The target is an antibiotic biosynthesis monooxygenase from a Steroidobacteraceae bacterium.

Target sequence: MYRIVWEYDVRPEQITQFEQVYSSEGLWAQFFRNSADYIGTELFRATGETRRYITLDRWRSRAAYEAFRKTFAADYAHLDEWCERLVEHERTLGVTDDGKD

Starting nanobody, numbered sequentially along the chain: QVQLQESGGGLVQAGESLRLSCAASGGTSSIATMGWFRQAPGKEREFVASILNDYEITYAMDFVKGRFTISRDNSKNTLYLQMNSLKPEDTAVYYCAAAKNILFYWREEKVNYWGQGTQVTVSS

Computed backbone of the complex, before any changes:
């Protein structure tokens, strides 16, 4: 299983829309379901914070994720650009790969 | 079964405008993305523009960017393509398309449902 962890500082006025878009049934998750090897996304709000969030994206393998990124590169870039309006800052916290799924 | 019905095609002169409509009916709750393709005489069908149903996010190919605007009326399940500054090279059969997946740049094989097409002819 390949896991990607992101951290976001969300614009205060966009929190409701951010939660809709980044939730487990939100727009990113719906887009990732173009791949049968996408498992799911979890959204966490940092304890004691009003605008700091973490996502955990799960894919069956790194190869599956990389193939998706190649095949849907233009789509990914377009959605990512649109999502800039929701966040002040985002960064990858890291990836893990246990190679088991 | 989703059914798509285009209207609004016709003959116009270069520089004029035209608005295409596509009425969607049947089990449309499964549709995530709608869009337009076109096929000029002797050419392969090509993607023009798309819109997400629930988020009103649009994507358009560079060859129509700034001239064509895709939009949707959710209350009527109707898709529109506003075509401004029409050129003779825009002459084609225009097809309404629907997909169950979230897509921005479409590949024809990802289309789940097609309309019958409406002819647009732009004279010089």
């Amino acid at each position: 299983m390949y896991r990607i962890v992101w951290e976001y500082d969300v614009r205060p006025e966009q929190i409701t829309q951010f939660e809709q878009v980044y939730s487990s049934e939100g727009l990113w998750a719906q887009f990732f379901r173009n791949s049968a090897d996408y498992i799911g996304t979890e959204l966490f709000r940092a304890t004691g914070e009003t605008r700091r969030y973490i996502t955990l994206d799960r894919w069956r393998s790194r190869a599956a994720y990389e193939a998706f990124r190649k095949t849907f590169a233009a789509d990914y870039a377009h959605l990512d650009e649109w999502c800039e309006r929701l966040v002040e800052h985002e960064r990858t916290l890291g990836v893990t790969d246990d190679g088991k799924d | 079964q989703v059914q798509l019905q285009e209207s609004g095609g016709g003959l116009v002169q270069a520089g004029e405008s035209l608005r295409l409509s596509c009425a969607a009916s049947g089990g449309t709750s499964s549709i995530a993305t709608m869009g337009w393709f076109r096929q000029a005489p002797g050419k392969e069908r090509e993607f023009v523009a798309s819109i997400l149903n629930d988020y009103e996010i649009t994507y358009a190919m560079d060859f129509v960017k700034g001239r064509f605007t895709i939009s949707r009326d959710n209350s009527k399940n109707t898709l529109y393509l506003q075509m401004n500054s029409l050129k003779p090279e825009d002459t084609a059969v225009y097809y309404c398309a629907a997909a169950k997946n979230i897509l921005f740049y479409w590949r024809e094989e990802k289309v789940n449902y097609w309309g019958q097409g409406t002819q647009v002819t732009v004279s010089s």

All structures and changes in binding described here are computed, and none has been measured.

## Mutant 1

What happens when the nanobody changes from Y to F at position 55 and I to V at position 102? Y55, in CDR2, rests against target L27. I102, in CDR3, touches target L27, Q30 and F31, and its backbone hydrogen-bonds to N34.

Prediction: Computed affinity holds about steady, so the starting sequence remains the working design. V102 keeps the same partners, and F55 adds target V21. The lost hydroxyl and methyl groups both seem dispensable.

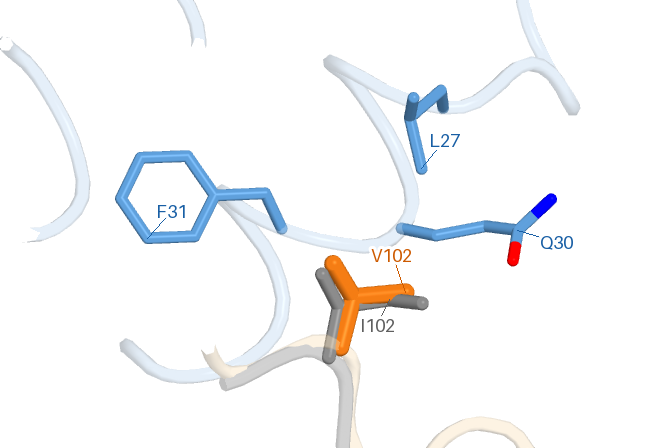
I to V at position 102 beside target L27, Q30 and F31, with the old side chain gray, the new one orange and target residues blue. These views use one predicted model apiece and draw its polar contacts as dashes; the text goes by what most predictions agree on, which may be fewer bonds.

## Mutant 2

How about Y to Q at position 59 and N to K at position 101? Y59 lies against target H78, while N101 touches and hydrogen-bonds to target N34.

Prediction: The pair is computed to be strongly unfavorable. Q59 gains a hydrogen bond to H78, and K101 touches N34 without one. Losing the aromatic ring at 59 may matter, but either edit could be responsible.

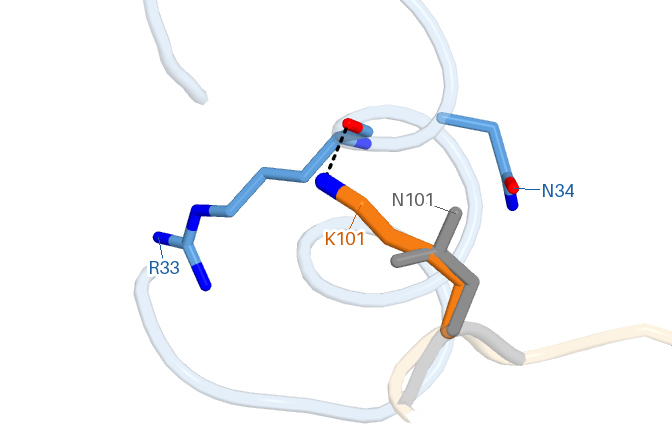
N to K at position 101, near target R33 and N34.

## Mutant 3

What follows from Y to I at position 55, N to Q at position 101 and I to L at position 102? The original residues cover target L27, Q30, F31 and N34.

Prediction: The mutant underperforms badly in silico, with no reliable bound arrangement. Similar chemistry in a different shape may fit poorly here, though no single edit can be blamed.

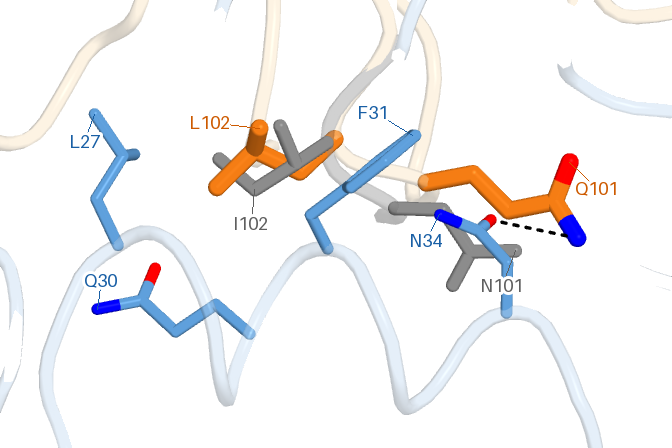
I to L at position 102 and N to Q at position 101, with target L27, Q30, F31 and N34.

## Mutant 4

Does pairing Y to F at position 55 with K to L at position 110 matter? Y55 contacts target L27, and K110, in CDR3, only grazes target F72.

Prediction: Modelled affinity is essentially unchanged, and neither edit is kept. F55 still meets L27, and L110 remains peripheral. Again, the ring at 55 appears sufficient without its hydroxyl.

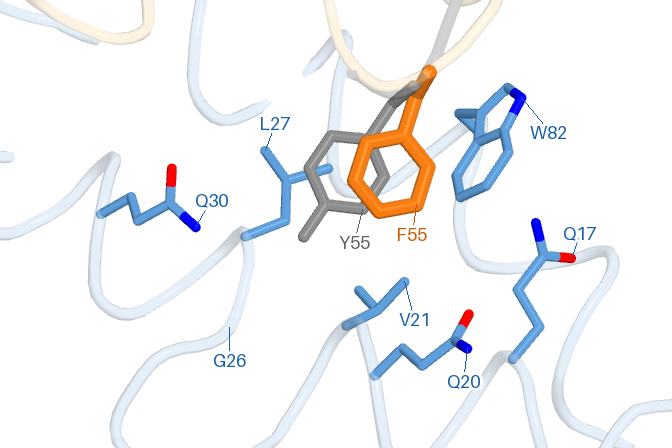
Y to F at position 55, among target residues including V21, L27 and Q30.

## Mutant 5

What about Y to G at position 55 and F to S at position 104? Y55 leans on target L27. F104, in CDR3, nestles against target D75, H78 and L79, with a backbone hydrogen bond to D75.

Prediction: Computed affinity decreases sharply, and the complex cannot be modelled with confidence. Removing both rings probably takes away too much nonpolar contact.

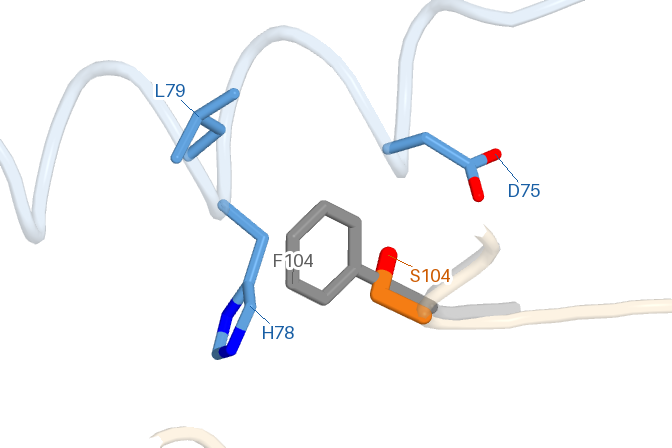
F to S at position 104, laid onto the earlier design's pose, with target D75, H78 and L79.

## Mutant 6

What if Y to F at position 55 comes with F to L at position 104? The old rings meet target L27 and the D75, H78 and L79 patch, respectively.

Prediction: This mutant underperforms in silico. L104 keeps the backbone bond but no longer lies against D75, and nanobody L52 leaves target L27. Since F55 was tolerated twice, the likelier cause is leucine filling the patch less fully.

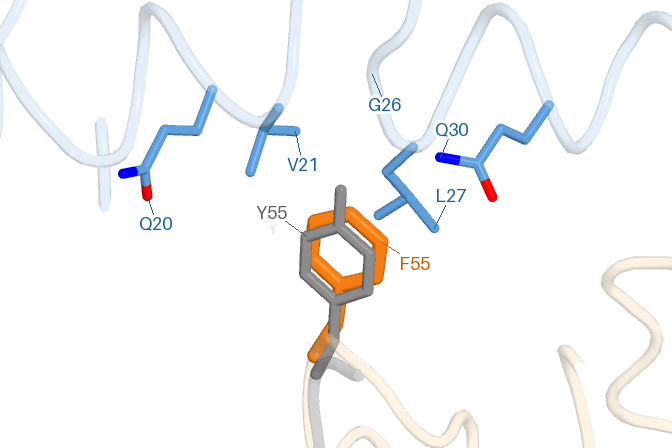
Y to F at position 55, near target residues including V21, L27 and Q30.

## Mutant 7

How do I to V at position 102 and Y to P at position 105 fare? I102 sits against target L27, Q30 and F31, and Y105 hydrogen-bonds to target D75 through its backbone.

Prediction: The combination is computed to be very unfavorable, with no dependable binding pose. V102 was tolerated earlier, which points to proline: it has no backbone NH to donate and restricts the loop's shape.

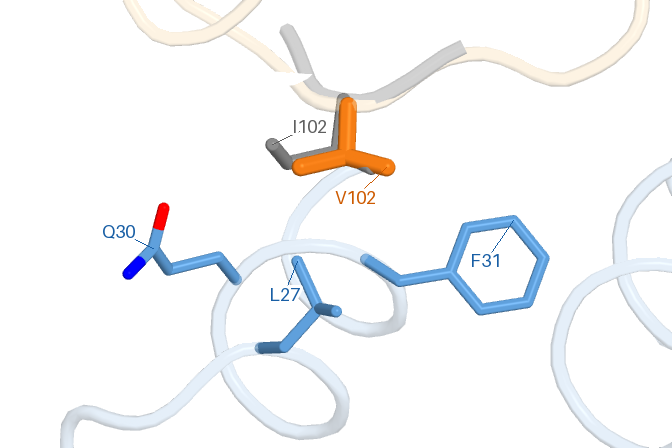
I to V at position 102, with target L27, Q30 and F31.

## Mutant 8

What comes of L to Y at position 52 and F to N at position 104? L52, in CDR2, touches target L27, and F104 covers target D75, H78 and L79.

Prediction: Modelled affinity decreases steeply, and the nanobody's placement becomes uncertain. Tyrosine could crowd L27, or the small, polar asparagine could leave L79 poorly covered.

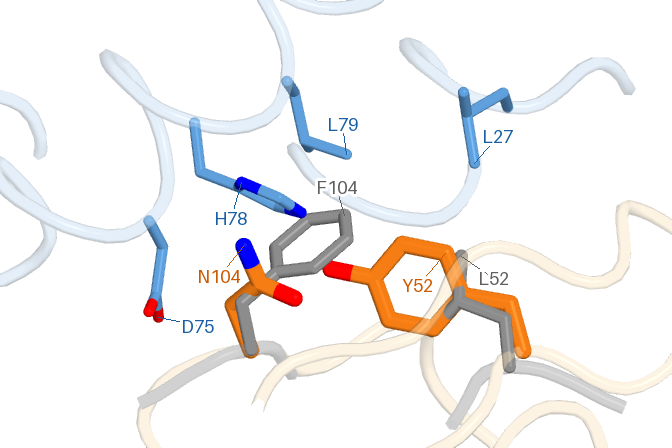
F to N at position 104 and L to Y at position 52, with target L27, D75, H78 and L79.

## Mutant 9

What is the effect of Y to L at position 55, I to L at position 57 and Y to Q at position 105? These residues contact target L27, W82 and D75, respectively.

Prediction: In silico, the mutant underperforms by a wide margin. L55 abandons L27 for W82, which L57 also touches, and Q105 loses the backbone bond to D75. Either loss might explain the result.

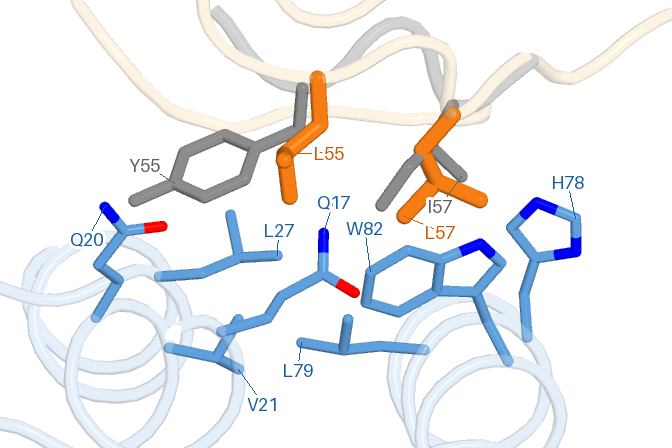
I to L at position 57 and Y to L at position 55, with target residues including L27 and W82.

## Mutant 10

What about N to R at position 101 together with I to V at position 102? N101 hydrogen-bonds to target N34, and I102 meets target L27, Q30 and F31.

Prediction: Computed affinity increases, and this becomes the working design. R101 lies against N34 without the hydrogen bond, V102 keeps its partners, and nanobody L103 reaches target F72. Mutant 1 showed the same V102 and L103 contacts without a gain, hinting that arginine helps. The contacts do not explain why it would outdo lysine.

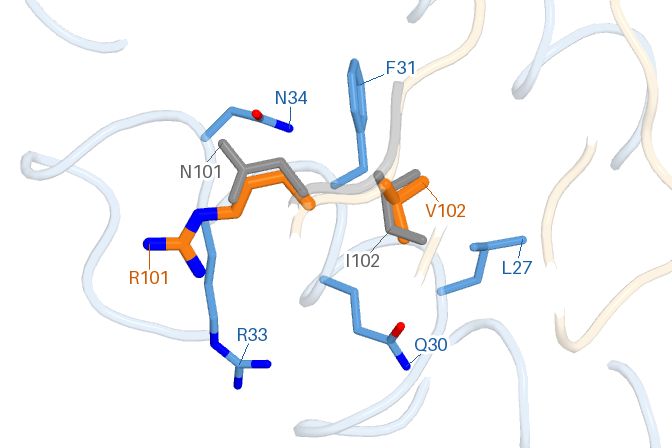
I to V at position 102 and N to R at position 101, with target L27, Q30, F31, R33 and N34.

## Mutant 11

How does the nanobody respond to D to E at position 54, K to L at position 110 and N to D at position 112? K110 now rests against target F72, while D54 and N112 have no lasting target contact.

Prediction: The trio is computed to be favorable and joins the working design. E54 brushes target Q30, L110 only skims F72, and D112 makes no stable contact. Nanobody Y55 and Y105 pick up target W82 and A74, respectively, while L103 loses F72. These shifts offer no clear explanation.

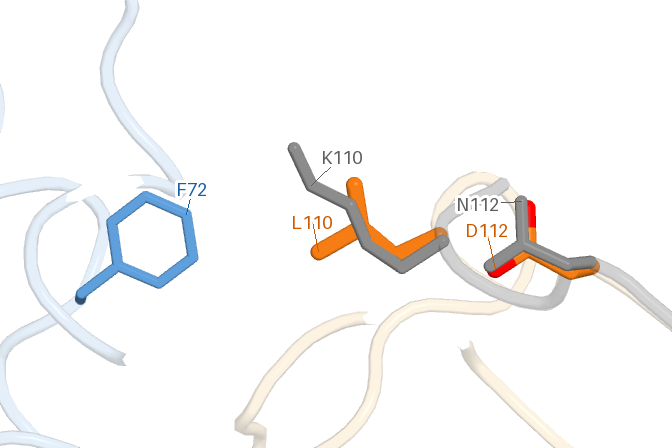
K to L at position 110 and N to D at position 112, with target F72.

## Mutant 12

Do A to K at position 32, in CDR1, and W to L at position 106, in CDR3, make a difference? Neither original residue touches the target consistently.

Prediction: The mutant outperforms the working design in silico and replaces it. K32 grazes target Q30, and L106 stays off the interface. Nanobody R101 hydrogen-bonds to target N34, R107 bonds to the target's T71 backbone, and L103 regains F72, while the new contacts of Y55 and Y105 fade. The benefit may be indirect, through the way CDR3 sits.

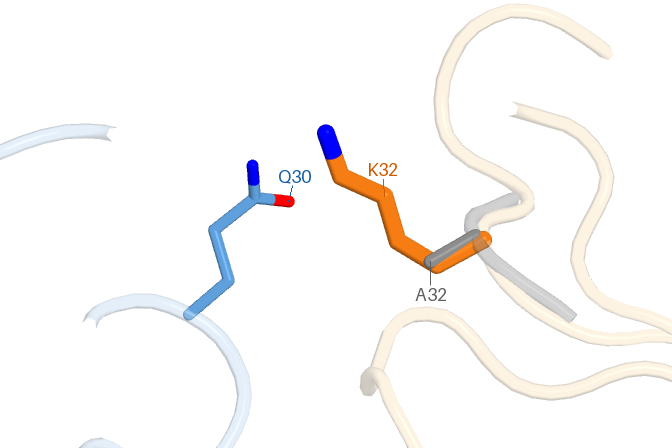
A to K at position 32, near target Q30.

## Mutant 13

What results from N to P at position 53 and Y to R at position 105? N53 has no regular target partner, and Y105's backbone bonds to target D75.

Prediction: Computed affinity barely moves, so the working design stands. P53 also lacks a steady partner, and R105 preserves the bond, suggesting that position 105 contributes mainly through its backbone.

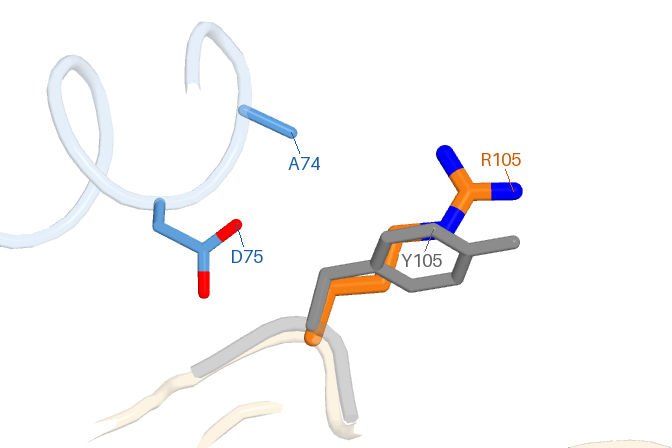
Y to R at position 105, beside target A74 and D75.

## Mutant 14

How about I to E at position 57 and V to L at position 102? I57 lies against target W82, and V102 against target L27, Q30 and F31.

Prediction: Modelled affinity decreases. E57 adds hydrogen bonds to target H78 and W82, and L102 keeps the same partners. Nanobody Y55 gains hydrogen bonds but loses target V21. Partly burying a charge may cost more than the bonds repay, or leucine's different branching may fit less well.

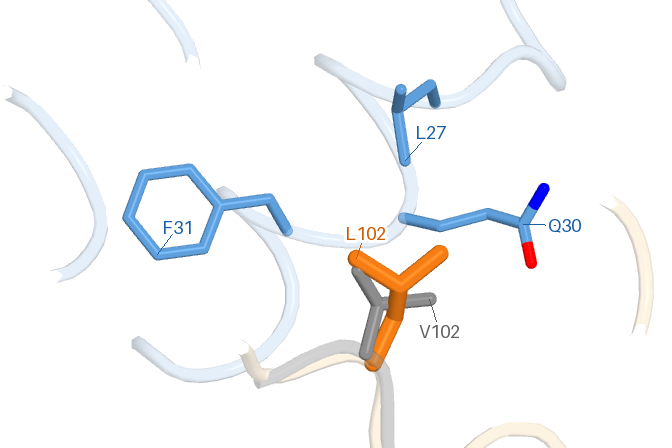
V to L at position 102, with target L27, Q30 and F31.

## Mutant 15

What happens with Y to Q at position 55 and F to Y at position 104? Y55 spans target V21 and L27, and F104 covers target D75, H78 and L79.

Prediction: These edits are computed to be highly unfavorable. Y104 retains its contacts, but Q55 loses V21, nanobody L52 leaves L27, and nanobody T58 loses its backbone bond to H78. The missing ring at 55 or the added hydroxyl at 104 may displace CDR2.

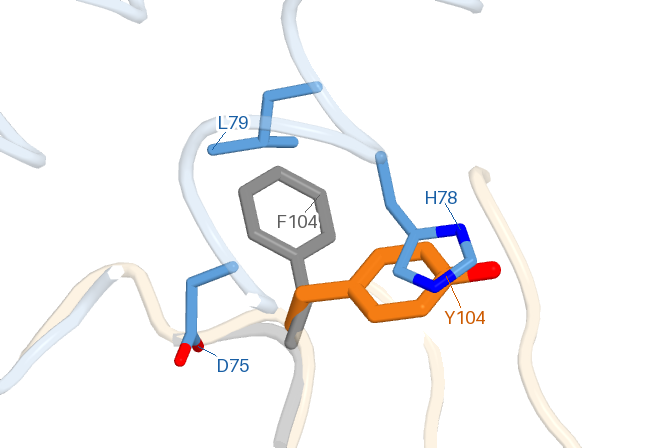
F to Y at position 104, with target D75, H78 and L79.

## Mutant 16

What do L to R at position 103 and Y to F at position 105 do? L103 touches target N34 and F72, and Y105's backbone bonds to target D75.

Prediction: Computed affinity decreases greatly. F105 keeps its bond and settles against target A74 and D75. R103 hydrogen-bonds to N34, but nanobody R101 loses its own bond there, and R107 lets go of target T71 and F72. A new positive charge may disturb these nearby arginines, although the edits were not tested separately.

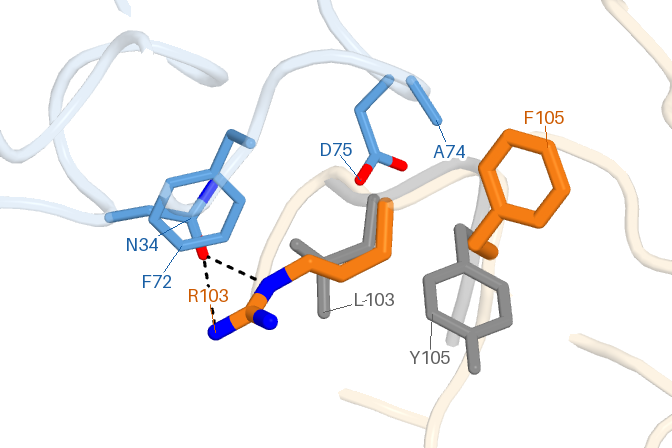
L to R at position 103 and Y to F at position 105, with target N34, F72, A74 and D75.

## What this target wants

The best design is mutant 12, which carries the edits of mutants 10, 11 and 12. It far outperforms the start in silico, with a confidently predicted interface.

Final sequence: QVQLQESGGGLVQAGESLRLSCAASGGTSSIKTMGWFRQAPGKEREFVASILNEYEITYAMDFVKGRFTISRDNSKNTLYLQMNSLKPEDTAVYYCAAAKRVLFYLREELVDYWGQGTQVTVSS

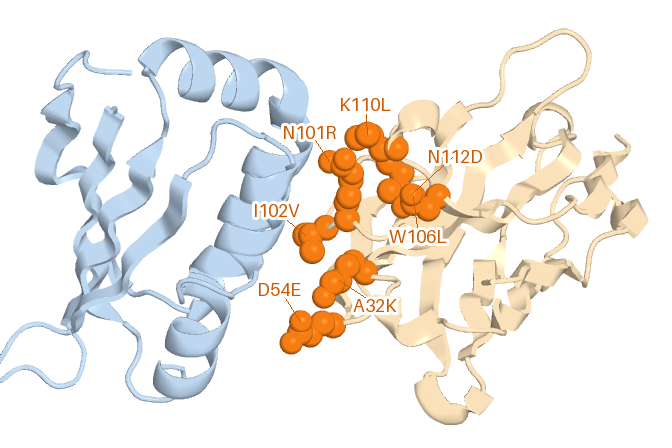
The final complex, with the target pale blue, the nanobody pale orange and side chains that differ from the start as orange spheres.

The predictions favor largely nonpolar coverage of the target's helices. In CDR2, that means L52 against target L27, an aromatic ring at 55 over V21 and L27, I57 against W82 and Y59 against H78. In CDR3, it means valine or isoleucine at 102 against target L27, Q30 and F31, leucine at 103 against F72, and phenylalanine at 104 against D75, H78 and L79.

Polar contacts complete the modelled interface. Nanobody R101 and the backbone at 102 bond to target N34, the backbones at 104 and 105 to D75, and the backbone bond of T58 reaches H78. Nanobody R107 bonds to the target's T71 backbone and forms a salt bridge with D75.

The predictions argue against replacing F104, removing the ring at 55 or putting proline at 105, though these edits always came with others. They also discourage trading nonpolar side chains at 57, 59 or 103 for new hydrogen bonds. Edits around the margins are worth exploring, since predicted gains can come from residues that hardly meet the target.